# Fitting a minibinder to an X8 domain, change by change

A phenylalanine on one of the target's helices offers a binder a flat, oily ring to lean against. It belongs to a carbohydrate-binding X8 domain superfamily protein from Brassicaceae, and the binder is a helical miniprotein of 64 residues.

Target sequence: MRLLLSLLFLLALTTYSSATYCLCRDGVGEKDLQTSIDYACGVLKDCNPIHEKGPCYQPNTIKSHCDWAVNTYFQRFGQISGSCNFSGTATTSQNLPSTVVTGCLYPSSPGYVCFKIW

Starting binder: MPSFESHMAELREMYGDRVDEAEAAYKEYLKDNPDKSGEDDEALFLIVYLKFDGDLEAVKAFLA

The two are predicted to dock like this:
């Protein structure tokens, strides 16, 4: 009983360590950014948040949409480092872009870490 | 671009022989989920299985 509770407490502590994002690099050409968006969204099958009516559409730039798409992929795939390897388009970061608008959610950890084991 | 092969190479580096355990669990999972046989589906399962330390109920809940 106490050992299991201690293990769950340690797991919760690891969920509160530093945030890690996968973001698209500055200075990457729009074709490579769009290719990364298309790849990530094709695997995710739902990129509605960056489409016109979605909460992450603004700012309406290919860079911002790329950031959301590759980061969402990275978190879905457990933050393993290869899941941020978009042929040099993306890199890991501990900081969100300053342009993220209110209501646009960037996962900062795998959806799994927020998922309780009851 | 991330690929099945790049994901597998990284999992082998991180988890060693436990990837074989994850592959066996994936084959059992496919019996009830035959539509999840794509390479993206397999990579996702293996990563999640190993991150959850083999907790199949948590894995299934995450993948649902």
């Amino acid at each position: 009983m106490r050992l299991l509770l201690s293990l769950l407490f340690l797991l919760a502590l690891t969920t509160y360590s530093s945030a890690t994002y996968c973001l698209c690099r500055d200075g990457v050409g729009e074709k490579d950014l769009q290719t990364s968006i298309d790849y990530a969204c094709g695997v995710l099958k739902d990129c509605n948040p960056i489409h016109e009516k979605g909460p992450c559409y603004q700012p309406n730039t290919i860079k911002s949409h790329c950031d959301w798409a590759v980061n969402t992929y990275f978190q879905r795939f457990g933050q393993i480092s290869g899941s941020c390897n978009f042929s040099g388009t993306a890199t890991t970061s501990q900081n969100l872009p300053s342009t993220v608008v209110t209501g646009c959610l960037y996962p900062s950890s795998p959806g799994y870490v927020c998922f309780k084991i009851w | 671009m991330p690929s099945f092969e790049s994901h597998m190479a990284e999992l082998r580096e991180m988890y060693g022989d436990r990837v074989d355990e994850a592959e066996a669990a994936y084959k059992e999972y496919l019996k009830d989920n035959p539509d999840k046989s794509g390479e993206d589906d397999e990579a996702l399962f293996l990563i999640v299985y190993l991150k959850f330390d083999g907790d199949l109920e948590a894995v299934k809940a995450f993948l649902a």

That phenylalanine is the target's F77, with I80 on a loop nearby. The starting binder approaches both with helices 1 and 3, while its N-terminus lies against the target's Y39 and F86.

All the structures here are predictions, and every outcome is computed from their interfaces rather than measured. Each mutant is built from, and compared with, the best design so far: the incumbent. Changed residues are always the binder's, and the residues they touch are the target's.

## H7M

Problem: H7, on helix 1, rests against the target's F77 and I80. What happens with methionine there?

Solution: Predicted binding is much stronger, and this mutant becomes the incumbent. M7 touches F77, G82 and S83. A flexible, nonpolar chain probably suits this oily patch better than a polar ring.

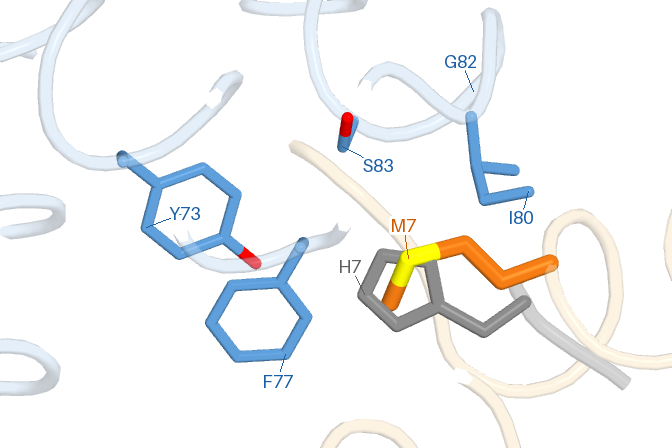
H7M near F77, I80, G82 and S83, with the old side chain gray, the new one orange and target residues blue. These views use one predicted model apiece and draw its polar contacts as dashes; some don't hold up in repeat predictions, and the text doesn't count them.

## L44D and F62Q

Problem: L44, on helix 3, touches the target's R76 and F77, while F62, on helix 4, meets R76. How do polar replacements fare?

Solution: Predicted binding is greatly reduced, and the mutant has no reliable pose. Burying a charge against F77 may be costly, although either change could be responsible.

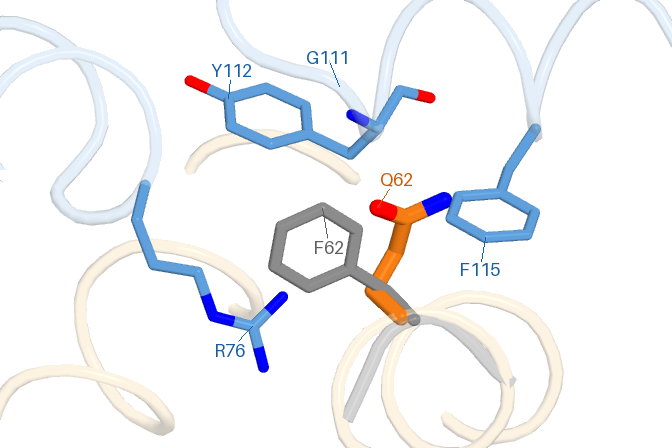
F62Q overlaid on the incumbent's pose, near R76, Y112 and F115.

## S6E

Problem: S6, on helix 1, has no lasting contact with the target. What does glutamate do here?

Solution: It makes predicted binding far weaker and the binder's placement uncertain. The contacts don't explain why.

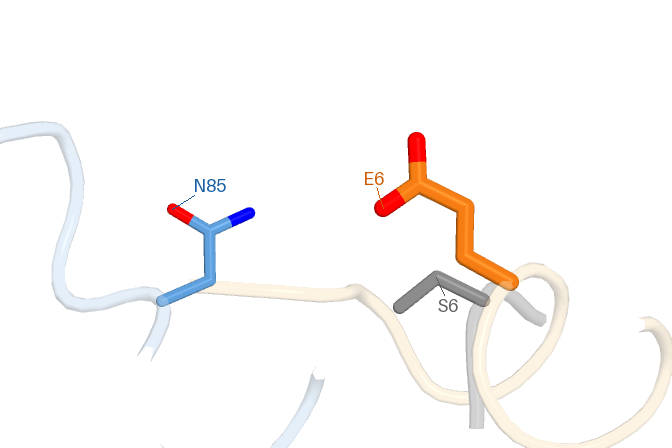
S6E overlaid on the incumbent's pose, beside N85.

## K51L and F52L

Problem: On helix 3, K51 touches the target's G78 and Y112, and F52 also meets Y112. What if both become leucine?

Solution: Predicted binding is much weaker, with no dependable pose. The loss of lysine's reach or of the aromatic ring could matter.

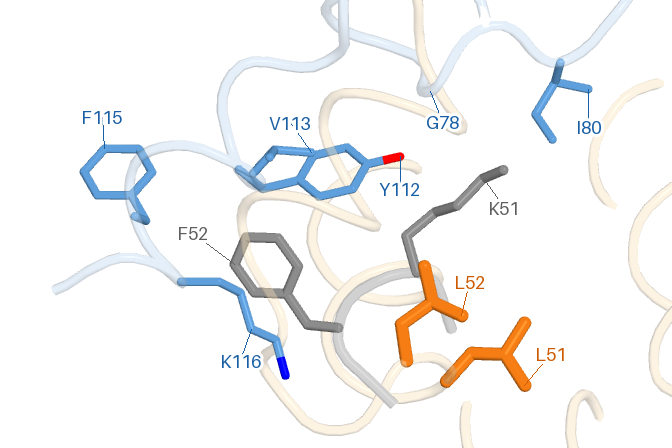
K51L and F52L overlaid on the incumbent's pose, near G78 and Y112.

## E10F, D40L, D55P and F62H

Problem: E10, on helix 1, hydrogen-bonds to the target's S81 and the backbone of S81 and G82. D40, on helix 3, touches V43; F62 meets R76; and D55, in a loop, has no regular partner. What follows from changing all four?

Solution: Predicted binding is sharply reduced, and no clear pose emerges. Phenylalanine cannot make E10's hydrogen bonds, one possible cause among several.

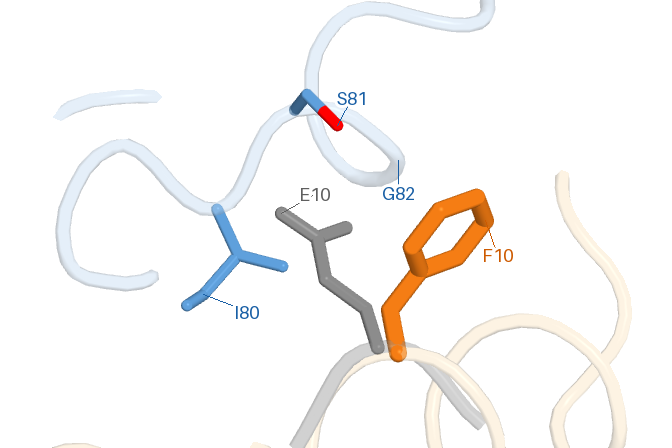
E10F overlaid on the incumbent's pose, near I80, S81 and G82.

## M7T, L44M, K51L and F52Y

Problem: M7 and L44 both touch the target's F77, while K51 and F52 meet Y112. How does this set of replacements compare?

Solution: The mutant has far weaker predicted binding and an unresolved pose. Threonine may be too short to stand in for M7, but its effect can't be separated from the others.

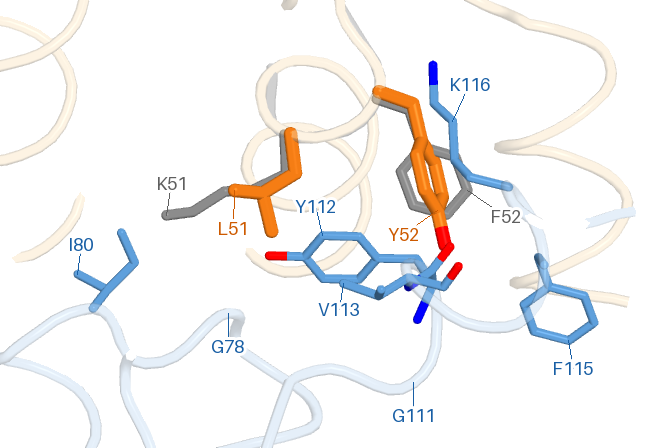
K51L and F52Y overlaid on the incumbent's pose, near G78 and Y112.

## P2F and D40L

Problem: P2, in the N-terminal loop, nestles among the target's Y39, Y73, S83, N85 and F86, with a backbone hydrogen bond to Y39. D40 touches V43. What do phenylalanine and leucine bring?

Solution: Predicted binding is heavily reduced, and the pose is doubtful. A large ring may not fit proline's niche, though D40L could contribute.

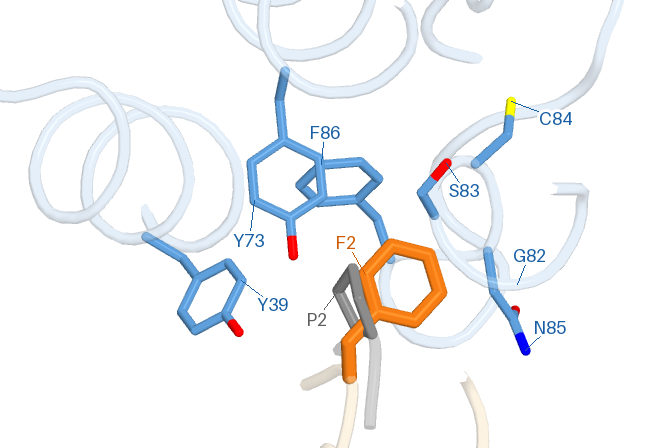
P2F among Y39, Y73, S83, N85 and F86.

## I47L and A61G

Problem: I47, on helix 3, lies against the target's F77 and I80. A61, on helix 4, has no stable target contact. How do these small changes play out?

Solution: Predicted binding is much weaker, without a trustworthy pose. Leucine's different branching might spoil the fit, or glycine might loosen helix 4.

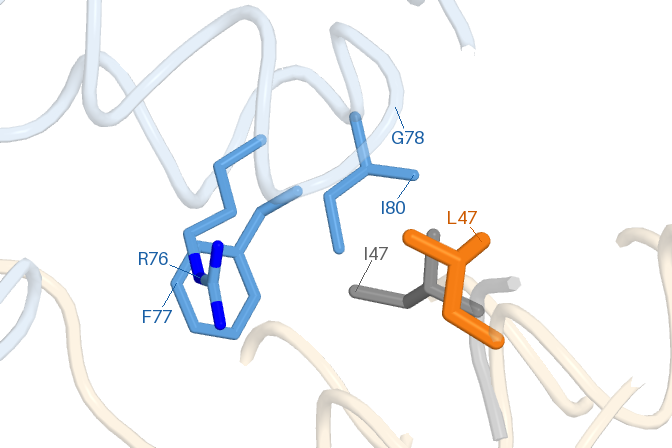
I47L beside F77 and I80.

## P2L, E10L, F52L and D55S

Problem: P2 sits by the target's Y39, E10 bonds to S81 and G82, F52 touches Y112, and D55 has no consistent partner. What about three leucines and a serine?

Solution: Predicted binding is greatly reduced, and the binder finds no convincing placement. Losing proline's shape and glutamate's hydrogen bonds together may be too much.

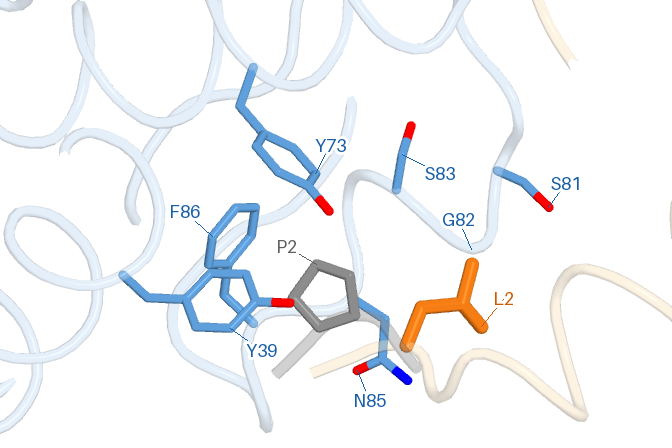
P2L overlaid on the incumbent's pose, near Y39, Y73 and F86.

## S6E and V48Y

Problem: Neither S6 nor V48, on helix 3, keeps contact with the target. What happens when glutamate is paired with tyrosine?

Solution: Predicted binding is improved, and both changes enter the incumbent. E6 touches the target's G82 and hydrogen-bonds to N85. Y48 leans on R76 and P110 and hydrogen-bonds to the backbone of Q75, R76 and G78. The binder's A43 now meets F77 too.

Since S6E alone fares badly on the same incumbent, V48Y makes the difference. Tyrosine probably spans a gap that valine cannot, bringing a hydroxyl to the target's backbone.

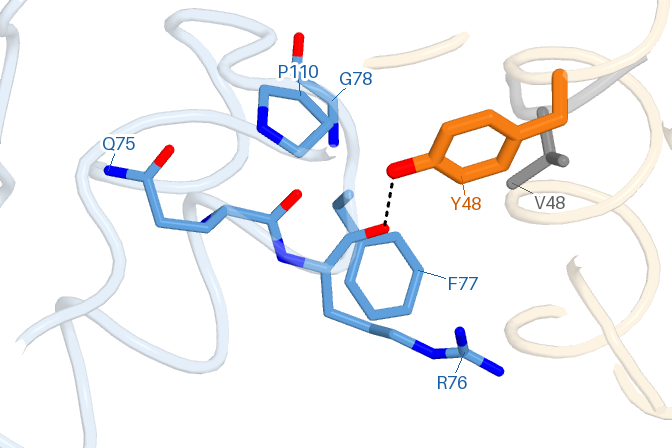
V48Y near Q75, R76, G78 and P110.

## E10L and D40E

Problem: E10 hydrogen-bonds to the target's S81 and G82, and D40 touches V43. What if the first becomes nonpolar and the second longer?

Solution: Far weaker predicted binding results, with no secure pose. Every mutant with a nonpolar residue at position 10 has fared this way, suggesting that the hydrogen bonds matter, though each carries other changes.

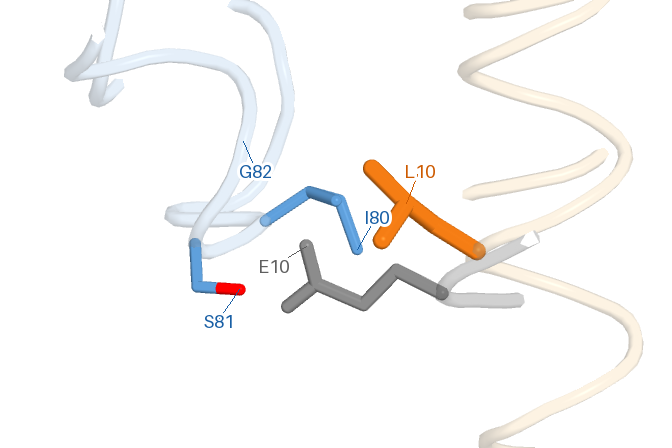
E10L beside I80, S81 and G82.

## M1V and A43F

Problem: M1 lies on the target's Y39 and F86, its backbone bonded to S87. The binder's A43, on helix 3, touches F77. How do valine and phenylalanine compare?

Solution: Predicted binding is much reduced, and the pose is unreliable. Valine may lack methionine's reach, or the new ring may crowd F77.

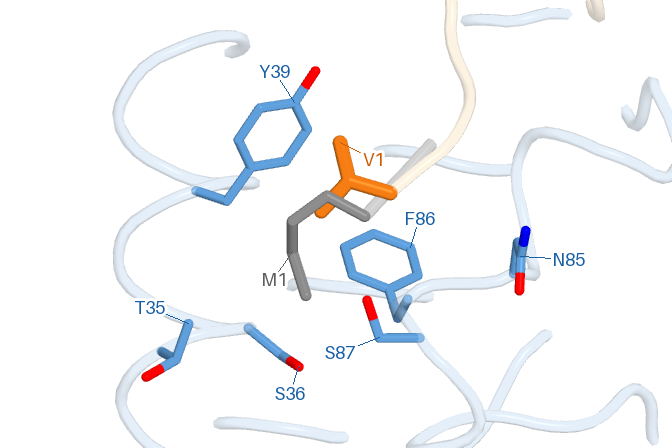
M1V near Y39, F86 and S87.

## A43L

Problem: A43 meets the target's F77 with just a methyl group. What does leucine do?

Solution: Predicted binding is stronger, so L43 is carried forward. It rests on F77, while the binder's M7 loses contact with that ring. Leucine likely covers more of the ring than alanine can, without phenylalanine's rigid bulk.

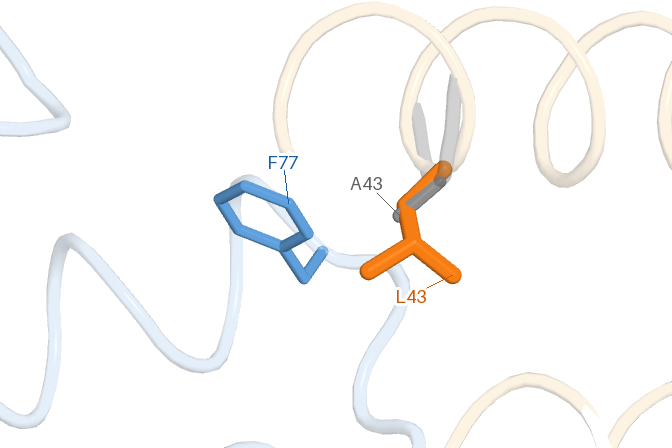
A43L beside F77.

## L11I

Problem: L11, on helix 1, only grazes the target's I80. Does its branching matter?

Solution: Predicted binding is essentially unchanged, and the incumbent keeps L11. Isoleucine also just brushes I80, so the contact is probably too light for shape to count.

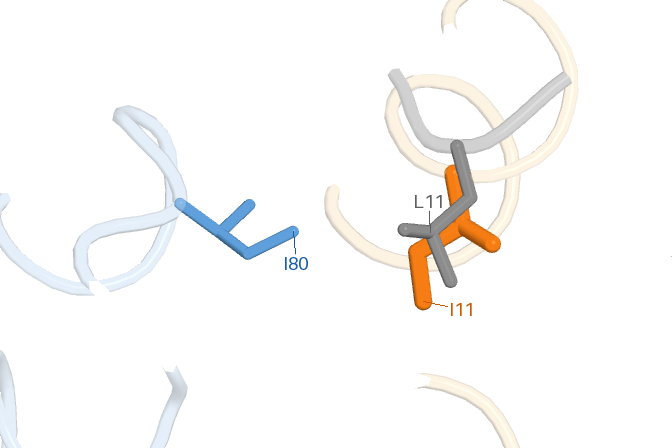
L11I beside I80.

## P2Y

Problem: P2 is surrounded by the target's Y39, Y73, S83, N85 and F86. How does tyrosine fare as a lone change?

Solution: Predicted binding is far weaker, and the pose is uncertain. Together with the phenylalanine and leucine mutants, this suggests that the niche favors proline's compact ring and constrained backbone.

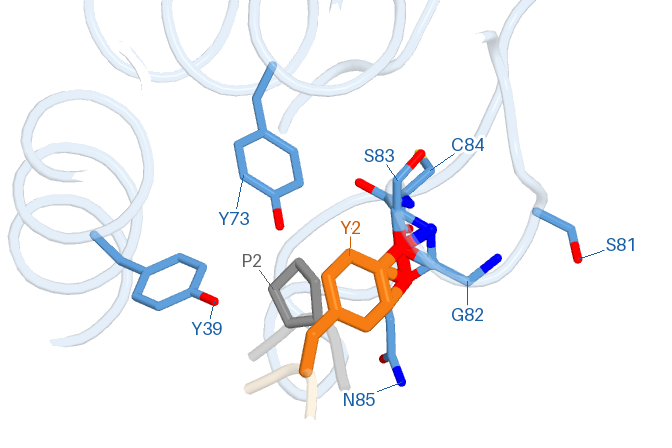
P2Y near Y39, Y73, S83 and N85.

## M1L and L43D

Problem: M1 touches the target's S36, Y39 and F86, and L43 lies on F77. What comes of leucine and aspartate?

Solution: The pair leaves predicted binding greatly reduced, with no settled pose. A carboxylate is probably a poor partner for F77, though M1L may share the blame.

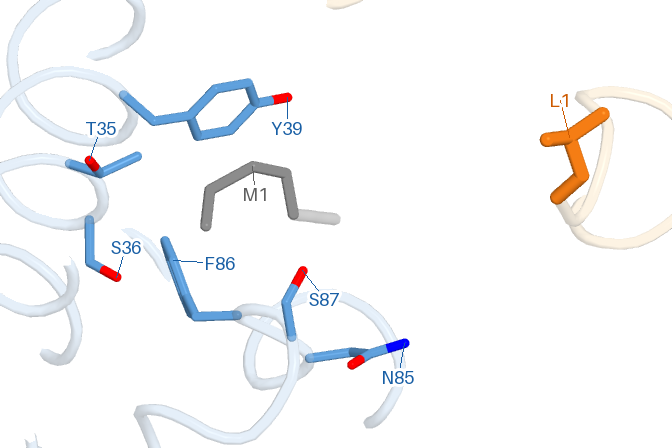
M1L overlaid on the incumbent's pose, near S36, Y39 and F86.

## E6Q

Problem: E6 hydrogen-bonds to the target's N85. What happens when glutamine removes the charge?

Solution: Predicted binding is about the same, and E6 stays. Q6 retains the bond to N85 and touches G82, so the charge appears dispensable.

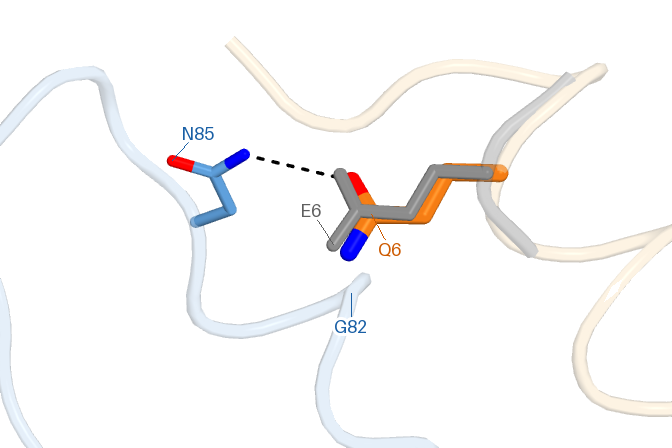
E6Q beside G82 and N85.

## E10D, E42Q, K51R and F62I

Problem: E10 bonds to the target's S81 and G82, K51 touches G78, and F62 now meets C114. E42, on helix 3, has no lasting target contact. How does this combination do?

Solution: Predicted binding is improved, and all four changes join the incumbent. D10 touches I80 and keeps hydrogen bonds to S81 and the G82 backbone. R51 lies on P110, I62 meets F115, and Q42 remains without a partner. The binder's Y48 loses its bond to Q75.

Aspartate preserves the polar chemistry that leucine and phenylalanine lack, which may explain why it is tolerated. No single change can be credited with the gain.

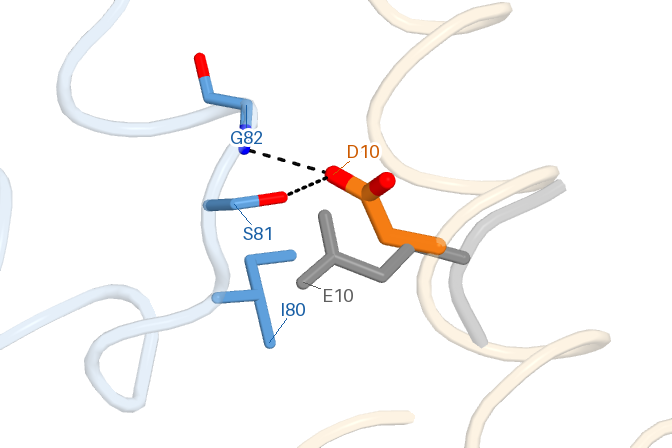
E10D beside I80, S81 and G82.

## D40E, I47W, Y48E and R51E

Problem: Along helix 3, D40 touches the target's V43 and F77, I47 meets F77 and I80, Y48 bonds to the R76 backbone, and R51 rests on P110. What do three glutamates and a tryptophan do?

Solution: Predicted binding is much weaker. E48 and E51 form salt bridges with the target's R76 and K116, and W47 bonds to the R76 backbone while touching F77 and G78. However, position 47 loses I80 and position 40 loses F77. Elsewhere on the binder, M7 regains F77, but P2 loses its bond to Y39 and M14 leaves I80. Exposed salt bridges probably cannot repay the disturbed packing.

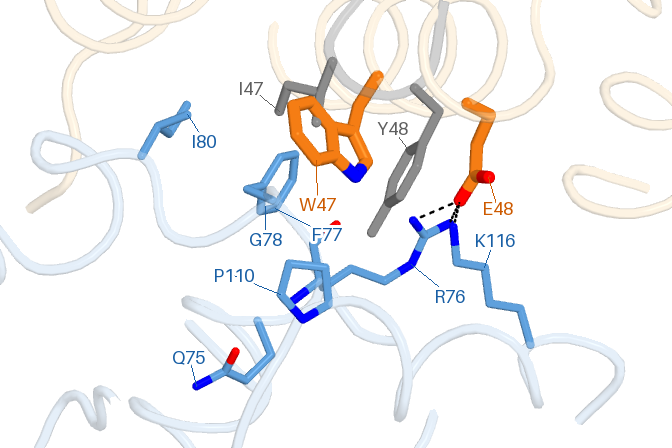
I47W and Y48E near R76, F77, G78 and I80.

## The final design

The best design overall carries S6E, H7M, E10D, E42Q, A43L, V48Y, K51R and F62I. Its predicted binding is much stronger than the starting binder's, and its interface is modelled with confidence.

Final binder: MPSFEEMMADLREMYGDRVDEAEAAYKEYLKDNPDKSGEDDQLLFLIYYLRFDGDLEAVKAILA

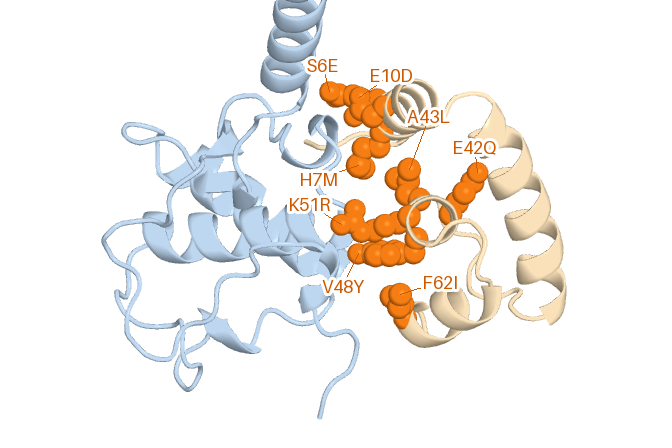
The final complex, with the target pale blue, the binder pale orange and the changed side chains as orange spheres.

## What this target wants

The predictions favor medium-sized nonpolar side chains around the target's F77 and I80, supplied by the binder's M7, L43, L44 and I47. At the N-terminus they favor keeping M1 and especially P2 against the target's Y39 and F86.

Around that core, they favor hydrogen bonding: a carboxylate at binder position 10 for the target's S81 and G82, and tyrosine at 48 for the R76 backbone. With Y48 present, glutamate and glutamine serve equally at 6 to meet N85. Binder positions 51 and 62 accommodate arginine and isoleucine against the target's P110 and F115.

The predictions disfavor tyrosine at binder position 2. On the less certain evidence of combined changes, they also argue against other large residues there, nonpolar residues at 10, aspartate or large aromatic rings at 43, aspartate at 44, and trading close packing for surface salt bridges.